Mutating a nanobody against a Vecturithrix granuli nucleotidyl transferase domain

The target is a polymerase nucleotidyl transferase domain-containing protein from Vecturithrix granuli. Its site spans a helix rich in basic and aromatic residues, along with nearby strands, loops and helices.

Target sequence: MPDTLTILRELKQLLQAHFPGDIQDVVLFGSQAAGSARKDSDYDVLIVLKRDYTWKRKKALRYVCYDIGLKYDIFLDIKIISFNELHYTIQGKNPVFIQALEHGVFA

Starting nanobody: QVQLVESGGRLVQTGGSLRLSCAASGDTFRIYEMGWFRQAPGKEREFVAAIDWSVGILYYADSVAGRFTISRDNAKNTVALQMNSLKPEDTAIYYCAAEVRGRYGSFTDYWGQGTQVTVSS

The predicted pose of the binder on its target:
Amino acid sequence: MPDTLTILRELKQLLQAHFPGDIQDVVLFGSQAAGSARKDSDYDVLIVLKRDYTWKRKKALRYVCYDIGLKYDIFLDIKIISFNELHYTIQGKNPVFIQALEHGVFA
Amino acid sequence: QVQLVESGGRLVQTGGSLRLSCAASGDTFRIYEMGWFRQAPGKEREFVAAIDWSVGILYYADSVAGRFTISRDNAKNTVALQMNSLKPEDTAIYYCAAEVRGRYGSFTDYWGQGTQVTVSS
Repeated sequence: MPDTLTILRELKQLLQAHFPGDIQDVVLFGSQAAGSARKDSDYDVLIVLKRDYTWKRKKALRYVCYDIGLKYDIFLDIKIISFNELHYTIQGKNPVFIQALEHGVFA
Repeated sequence: QVQLVESGGRLVQTGGSLRLSCAASGDTFRIYEMGWFRQAPGKEREFVAAIDWSVGILYYADSVAGRFTISRDNAKNTVALQMNSLKPEDTAIYYCAAEVRGRYGSFTDYWGQGTQVTVSS
């Protein structure tokens, strides 16, 4: 199995192929990013989109992520936020996004 | 396995309000999202509202934005839909739905049986 950063870069490339021009960041955070993961820990991944998105588009993004999870037999815990939500709404004040962007591993 | 049971649908007058509830049971710790869809006679099922289970982001269809509010109740396995300023075009069977993460990175959608909302002129 490839290392975590290699998987994360593959995920970003796949997302960029499916959603051209819309993927700003793909960030691993939590225990897998800190190197403190237990066996079978989830991979916490934040996806930052350039544009606002509908519920249907969010679901499509998750389907692409699950292809990677199936390929490597890992459980991806996917969080999705747009640039506007992150910077111009109360959603960006959620500590999960702040900590992921401050301490996460970027693809 | 997740089971969803909707309640609260009834006949209301135009301009009225109604609160729907959906209780989830079973393997609920794998739920990623819960929401509401609706289907009017002769039309396809359409998205109404959803709430992300981990971070609490709310999603609304344009047709209900500002009038409907989705919320997660105290039991955390219950989702409610507060419907205000109801219009005849809101008449539909309302279905609760949950997106559940599968073991190998897949996911499965679960659906309730539906609850009828009728908005009279």

Numbering is sequential along each chain, not by an antibody scheme, and all mutations are in the binder. Every structure and binding effect here is predicted by a model, and none is an experimental result. Each round mutates the incumbent, the best design so far, which stays until a variant beats it.

What does V55D/F107L/D109W do to the starting design? Predicted affinity falls. In CDR2, V55 packs against target K79 and F97, which aspartate abandons for a salt bridge to target K58. In CDR3, L107 still meets target Y66, while W109 trades a salt bridge to target K59 for packing and a hydrogen bond. Either exchange could be the cost.

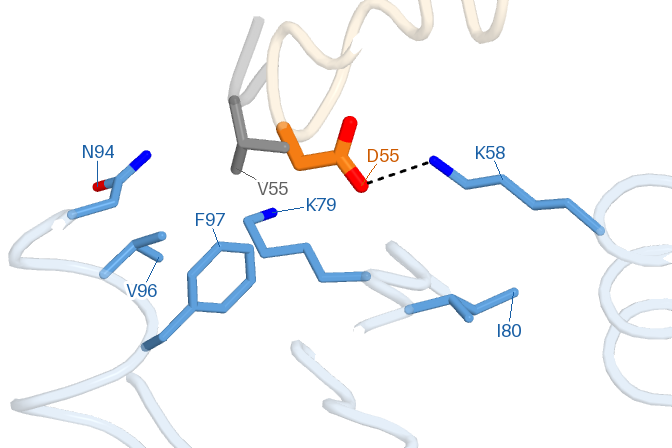
V55D is shown with target K58, K79 and F97, with the old side chain gray, the new one orange and target residues blue. Here and below, any dashes link polar atoms that lie close in one sampled model; the discussion ignores those that don't recur across predictions.

How does E99N/D109L, in CDR3, fare? It is predicted to bind far worse, with no reliable pose. Binder E99 and D109 pair with target R62 and K59, respectively, so neutralizing both probably removes charge that the basic helix needs.

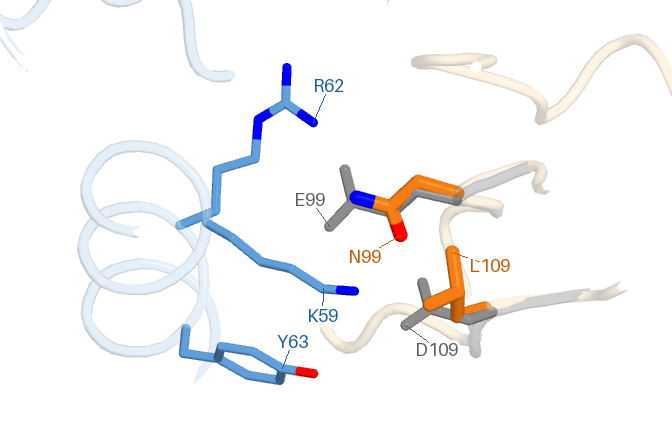
E99N/D109L is laid onto the earlier pose beside target K59, R62 and Y63.

What about F29S/L58T/G102R, one mutation in each CDR? Predicted affinity is essentially unchanged, and the incumbent stays. None of the original residues holds a steady contact, and a new backbone hydrogen bond from T58 to target Q91 brings no net gain.

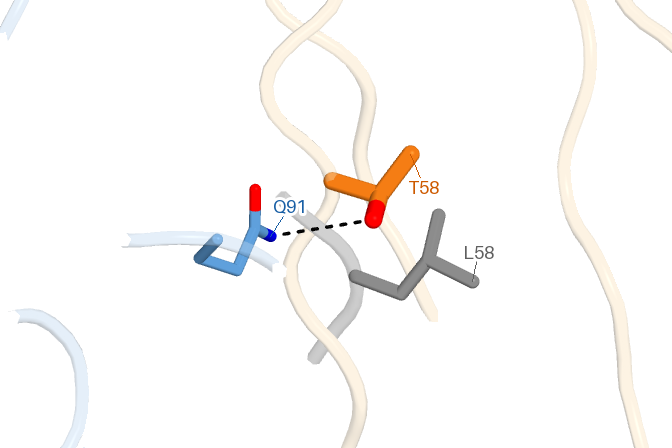
L58T appears beside target Q91.

What follows from D52Y/S54G in CDR2? Predicted affinity falls sharply, and the model cannot place the binder with confidence. S54 only grazes target K79, whereas D52 forms a salt bridge with target R62. Swapping that small acid for a bulky ring is the likelier cause.

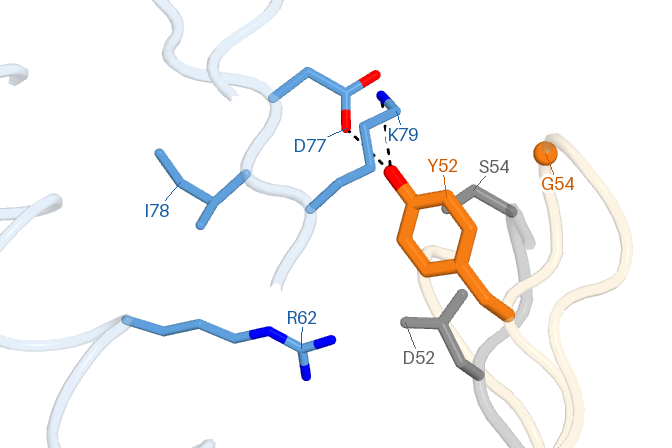
D52Y/S54G is drawn with target R62, D77, I78 and K79.

How does E33L/I57Y compare? It is a much poorer predicted binder, lacking a dependable pose. In CDR1, E33 packs against and hydrogen bonds to target W55 and pairs with target K58. Leucine can make neither polar bond, though enlarging I57, at the fringe of the CDR2 contact, may also matter.

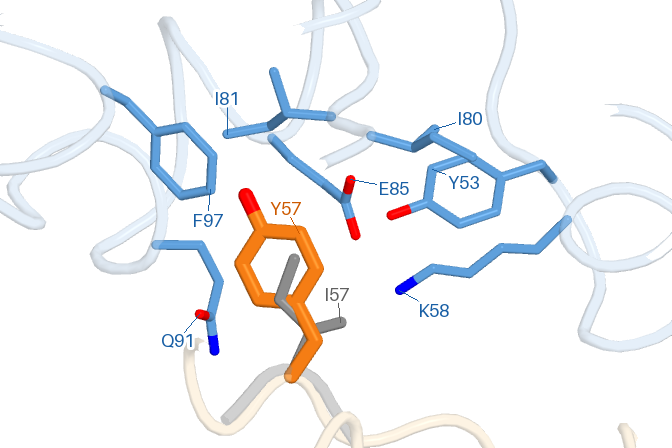
I57Y is shown near target Y53, E85, Q91 and F97.

What is the effect of S54N/Y59R/R101A? It is expected to reduce affinity. In CDR2, R59 keeps its contacts with target Y53 and gains a salt bridge to target E85, but loses tyrosine's packing against target W55 and K58. In CDR3, A101 lets go of target F75, while N54 remains marginal. Lost packing may outweigh the new charge pair.

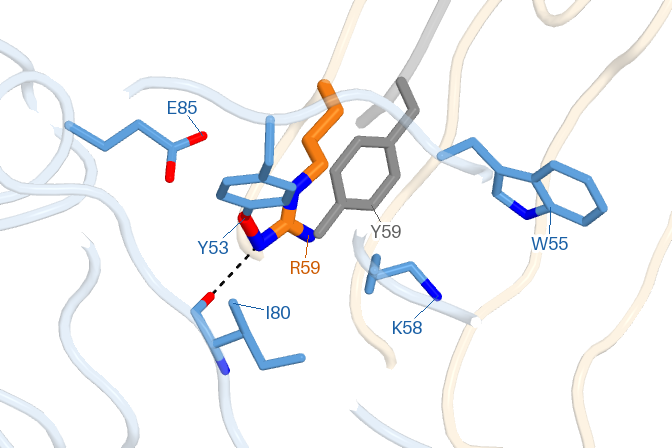
Y59R appears with target Y53, W55, K58, I80 and E85.

Where does E33V/Y104F lead? Predicted affinity falls steeply, leaving the pose uncertain. Y104 in CDR3 only brushes target G69, L70 and D73, so suspicion rests mainly on removing the E33 carboxylate from beside target W55 and K58.

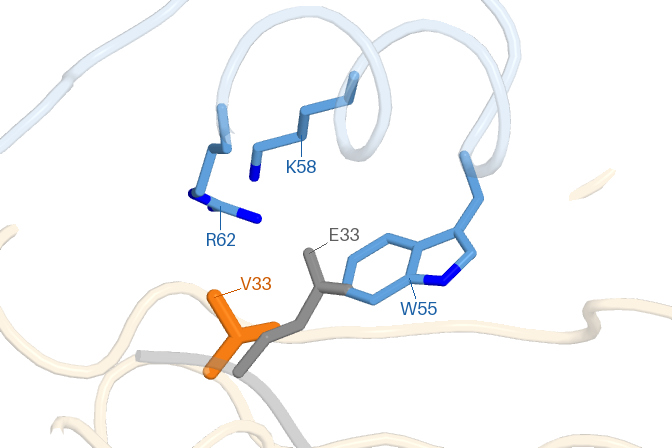
E33V is drawn beside target W55, K58 and R62.

What do the tryptophans of Y59W/E99W bring? The variant is predicted to bind worse. W59 still lies against target Y53 but loses the hydrogen bond and tyrosine's other packing. W99 reaches target W55 at the expense of the salt bridge to target R62. Larger rings apparently fail to repay those losses.

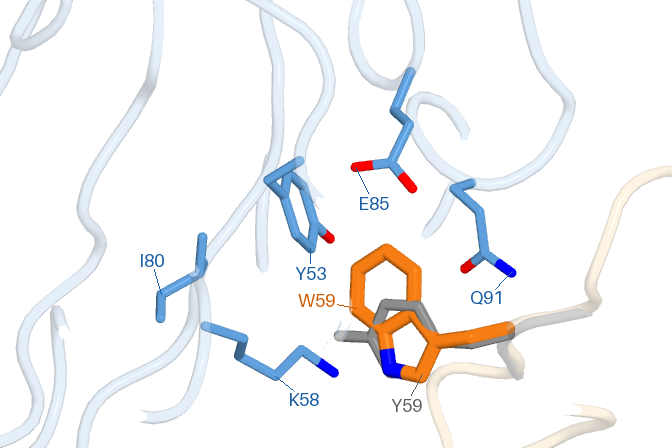
Y59W is shown near target Y53, K58 and I80, with the old binder laid onto the new pose.

And E33M/Y104L? This pair is expected to reduce affinity greatly, and no trustworthy pose emerges. Methionine is flexible like glutamate but cannot pair with target K58. Every hydrophobic replacement of binder E33 has now fared badly, suggesting that its charge matters, although none comes alone.

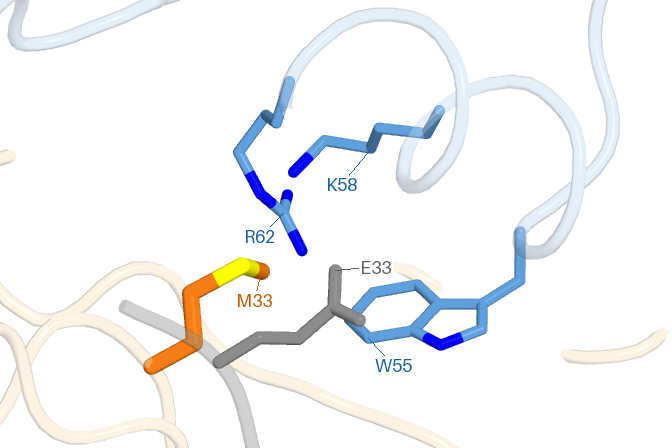
E33M appears with target W55, K58 and R62.

What happens with Y32M/V100R? Predicted affinity rises, making this the incumbent. In CDR1, Y32 packs against target R62 and D77 and hydrogen bonds to the backbone of target L76; methionine keeps only glancing contact. R100 in CDR3, like the valine before it, has no steady partner. The gain may be indirect, since binder E33 adds a salt bridge to target K59 and binder D109 a hydrogen bond to target Y63.

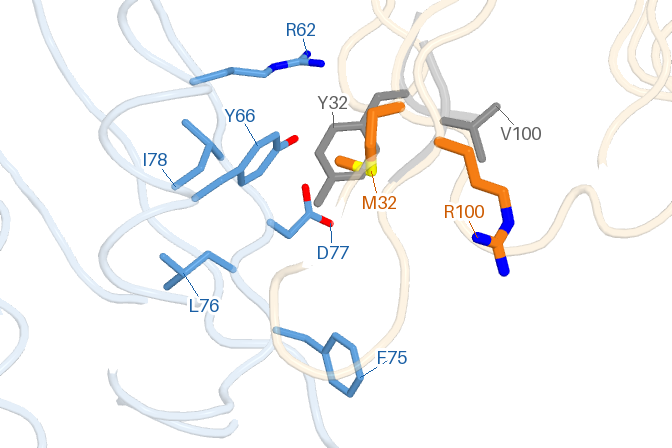
Y32M/V100R is drawn with target R62, L76 and D77.

How does this incumbent respond to M32Y/G102M/T108Y? The variant is a better predicted binder and is carried forward. Restored Y32 packs against target R62 and hydrogen bonds to the backbone of target I78. In CDR3, Y108 rests on target W55 where threonine had no stable contact, while M102 merely skims target F75. Binder R103 and Y104 also gain contacts around target G69, L70 and D73, so no single mutation can claim the gain.

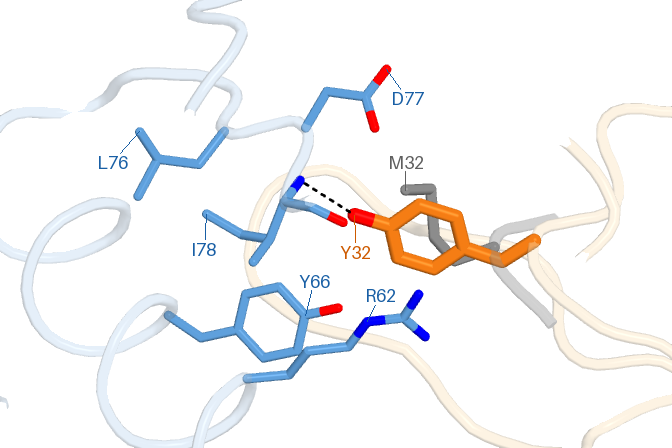
M32Y is shown beside target R62, D77 and I78.

What does F29S/D52E/S106G do? Predicted affinity falls a long way. Position 29 stays out of steady contact. E52 keeps its charge but loses the salt bridge to target R62, and G106 in CDR3 gives up serine's hydrogen bonds to target Y63 and Y66.

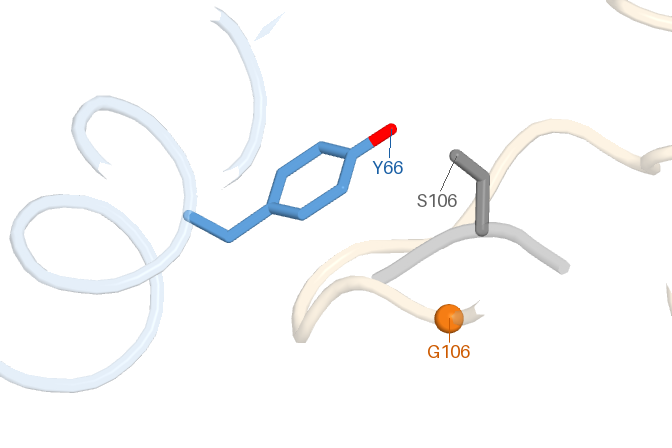
S106G appears beside target Y66.

What if the round makes just F29S/S106G? It is predicted to bind worse than the incumbent. G106 keeps a backbone hydrogen bond to target Y63 but loses its hold on target Y66. The drop is milder than with D52E included, which suggests that glutamate's extra length suits position 52 poorly.

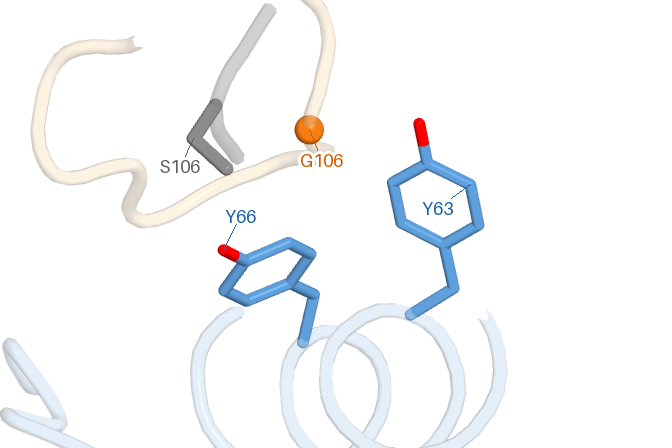
S106G is drawn with target Y63 and Y66.

How does Y104F/S106R/F107L, all in CDR3, turn out? It is a far poorer predicted binder. Without its hydroxyl, F104 loses the hydrogen bond to target D73, and the long R106 loses serine's bonds to target Y63 and Y66. L107 still meets target Y63, but binder Y108 leaves target W55, hinting at a wider disturbance of the loop.

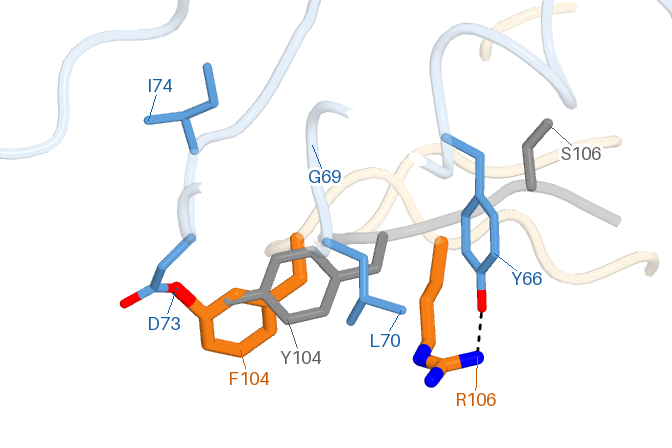
Y104F/S106R is shown with target Y66, L70 and D73.

What comes of R30S/S106G? It is expected to enhance affinity greatly and becomes the incumbent. Position 30, in CDR1, has no steady contact before or after. The G106 backbone now hydrogen bonds to target R62, binder E99 packs against that arginine, and binder Y32 and D52 engage target K58, while contacts around target L70 recede. Glycine may let CDR3 settle differently, yet with F29S it accompanies a loss. The partner mutation seems to matter, for reasons the contacts leave unexplained.

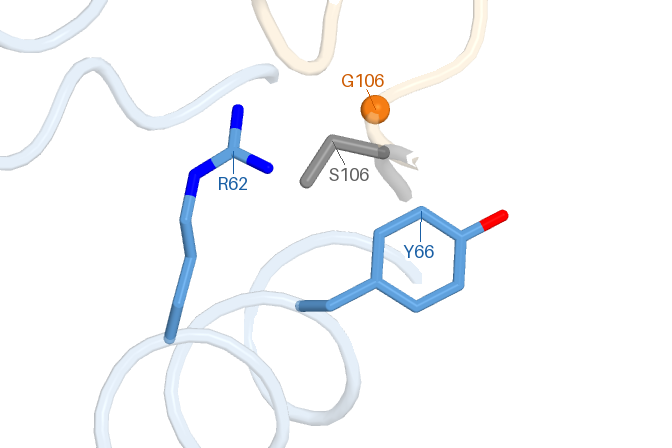
S106G appears with target R62 and Y66.

How does M102G/F107Y change things? Predicted affinity falls heavily. In the incumbent, M102 nestles among target R62, C65, Y66 and L76, and glycine has no side chain to fill that space. Y107 keeps target Y63 but loses target Y66, so both mutations plausibly cost packing.

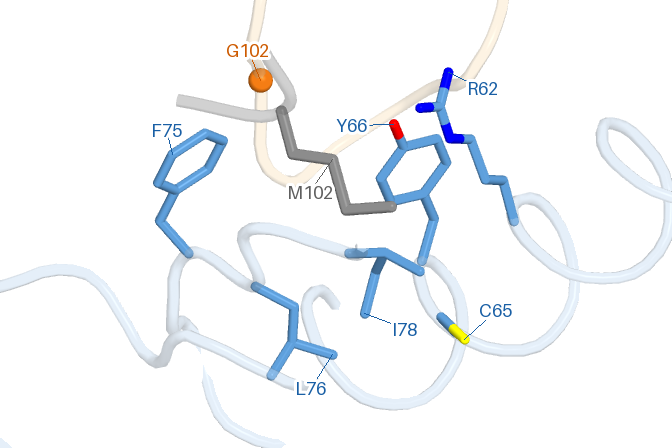
M102G is drawn among target R62, C65, Y66 and L76.

What is the result of D52Q/Y59M/R103Y? The variant is predicted to bind far worse, and its pose shifts. Q52 loses the salt bridge to target K58, M59 the hydrogen bond to target Y53, and Y103 the salt bridge to target D42. New packing apparently cannot replace these polar anchors.

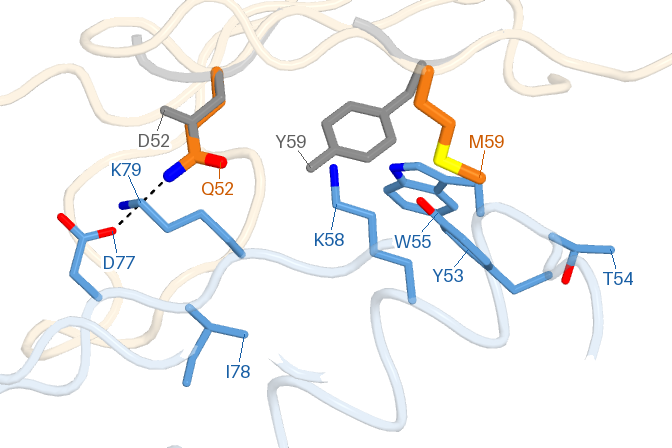
Y59M/D52Q is shown near target Y53, W55, K58 and D77, with the old binder laid onto the new pose.

The best design overall carries R30S/V100R/G102M/S106G/T108Y and is predicted to bind far better than the start, with a confidently modelled interface.

Final sequence: QVQLVESGGRLVQTGGSLRLSCAASGDTFSIYEMGWFRQAPGKEREFVAAIDWSVGILYYADSVAGRFTISRDNAKNTVALQMNSLKPEDTAIYYCAAERRMRYGGFYDYWGQGTQVTVSS

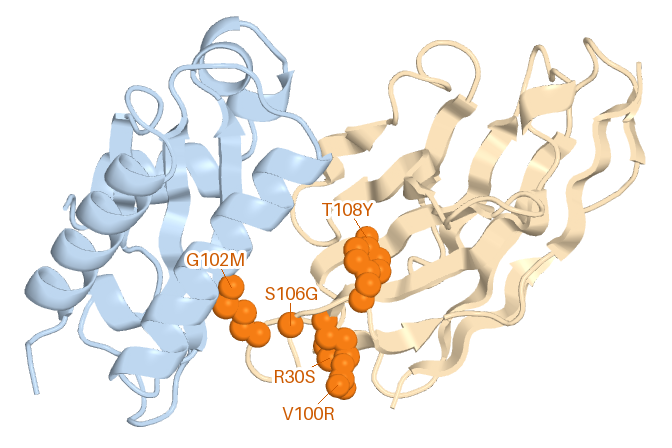
The whole final complex shows the target in pale blue and the binder in pale orange, with side chains that differ from the start as orange spheres.

What does this target want from a binder? The predictions favor acids facing its basic helix: binder E33 for target K58 and K59, the short D52 for target K58, and E99 for target K59 and R62. Binder R101 and R103 supply the opposite charge to the patch formed by target D42 and D77.

They also favor aromatic cover for target W55, from binder F37 and F47 in the framework together with Y59 and Y108. Binder M102 and F107 add hydrophobic packing around target Y66, and glycine at 106 is favored when paired with serine at 30. Although most evidence comes from combined mutations, the predictions argue against neutralizing the binder's interface acids, lengthening D52, replacing Y59, stripping the side chain from M102 or putting a bulky residue at 106.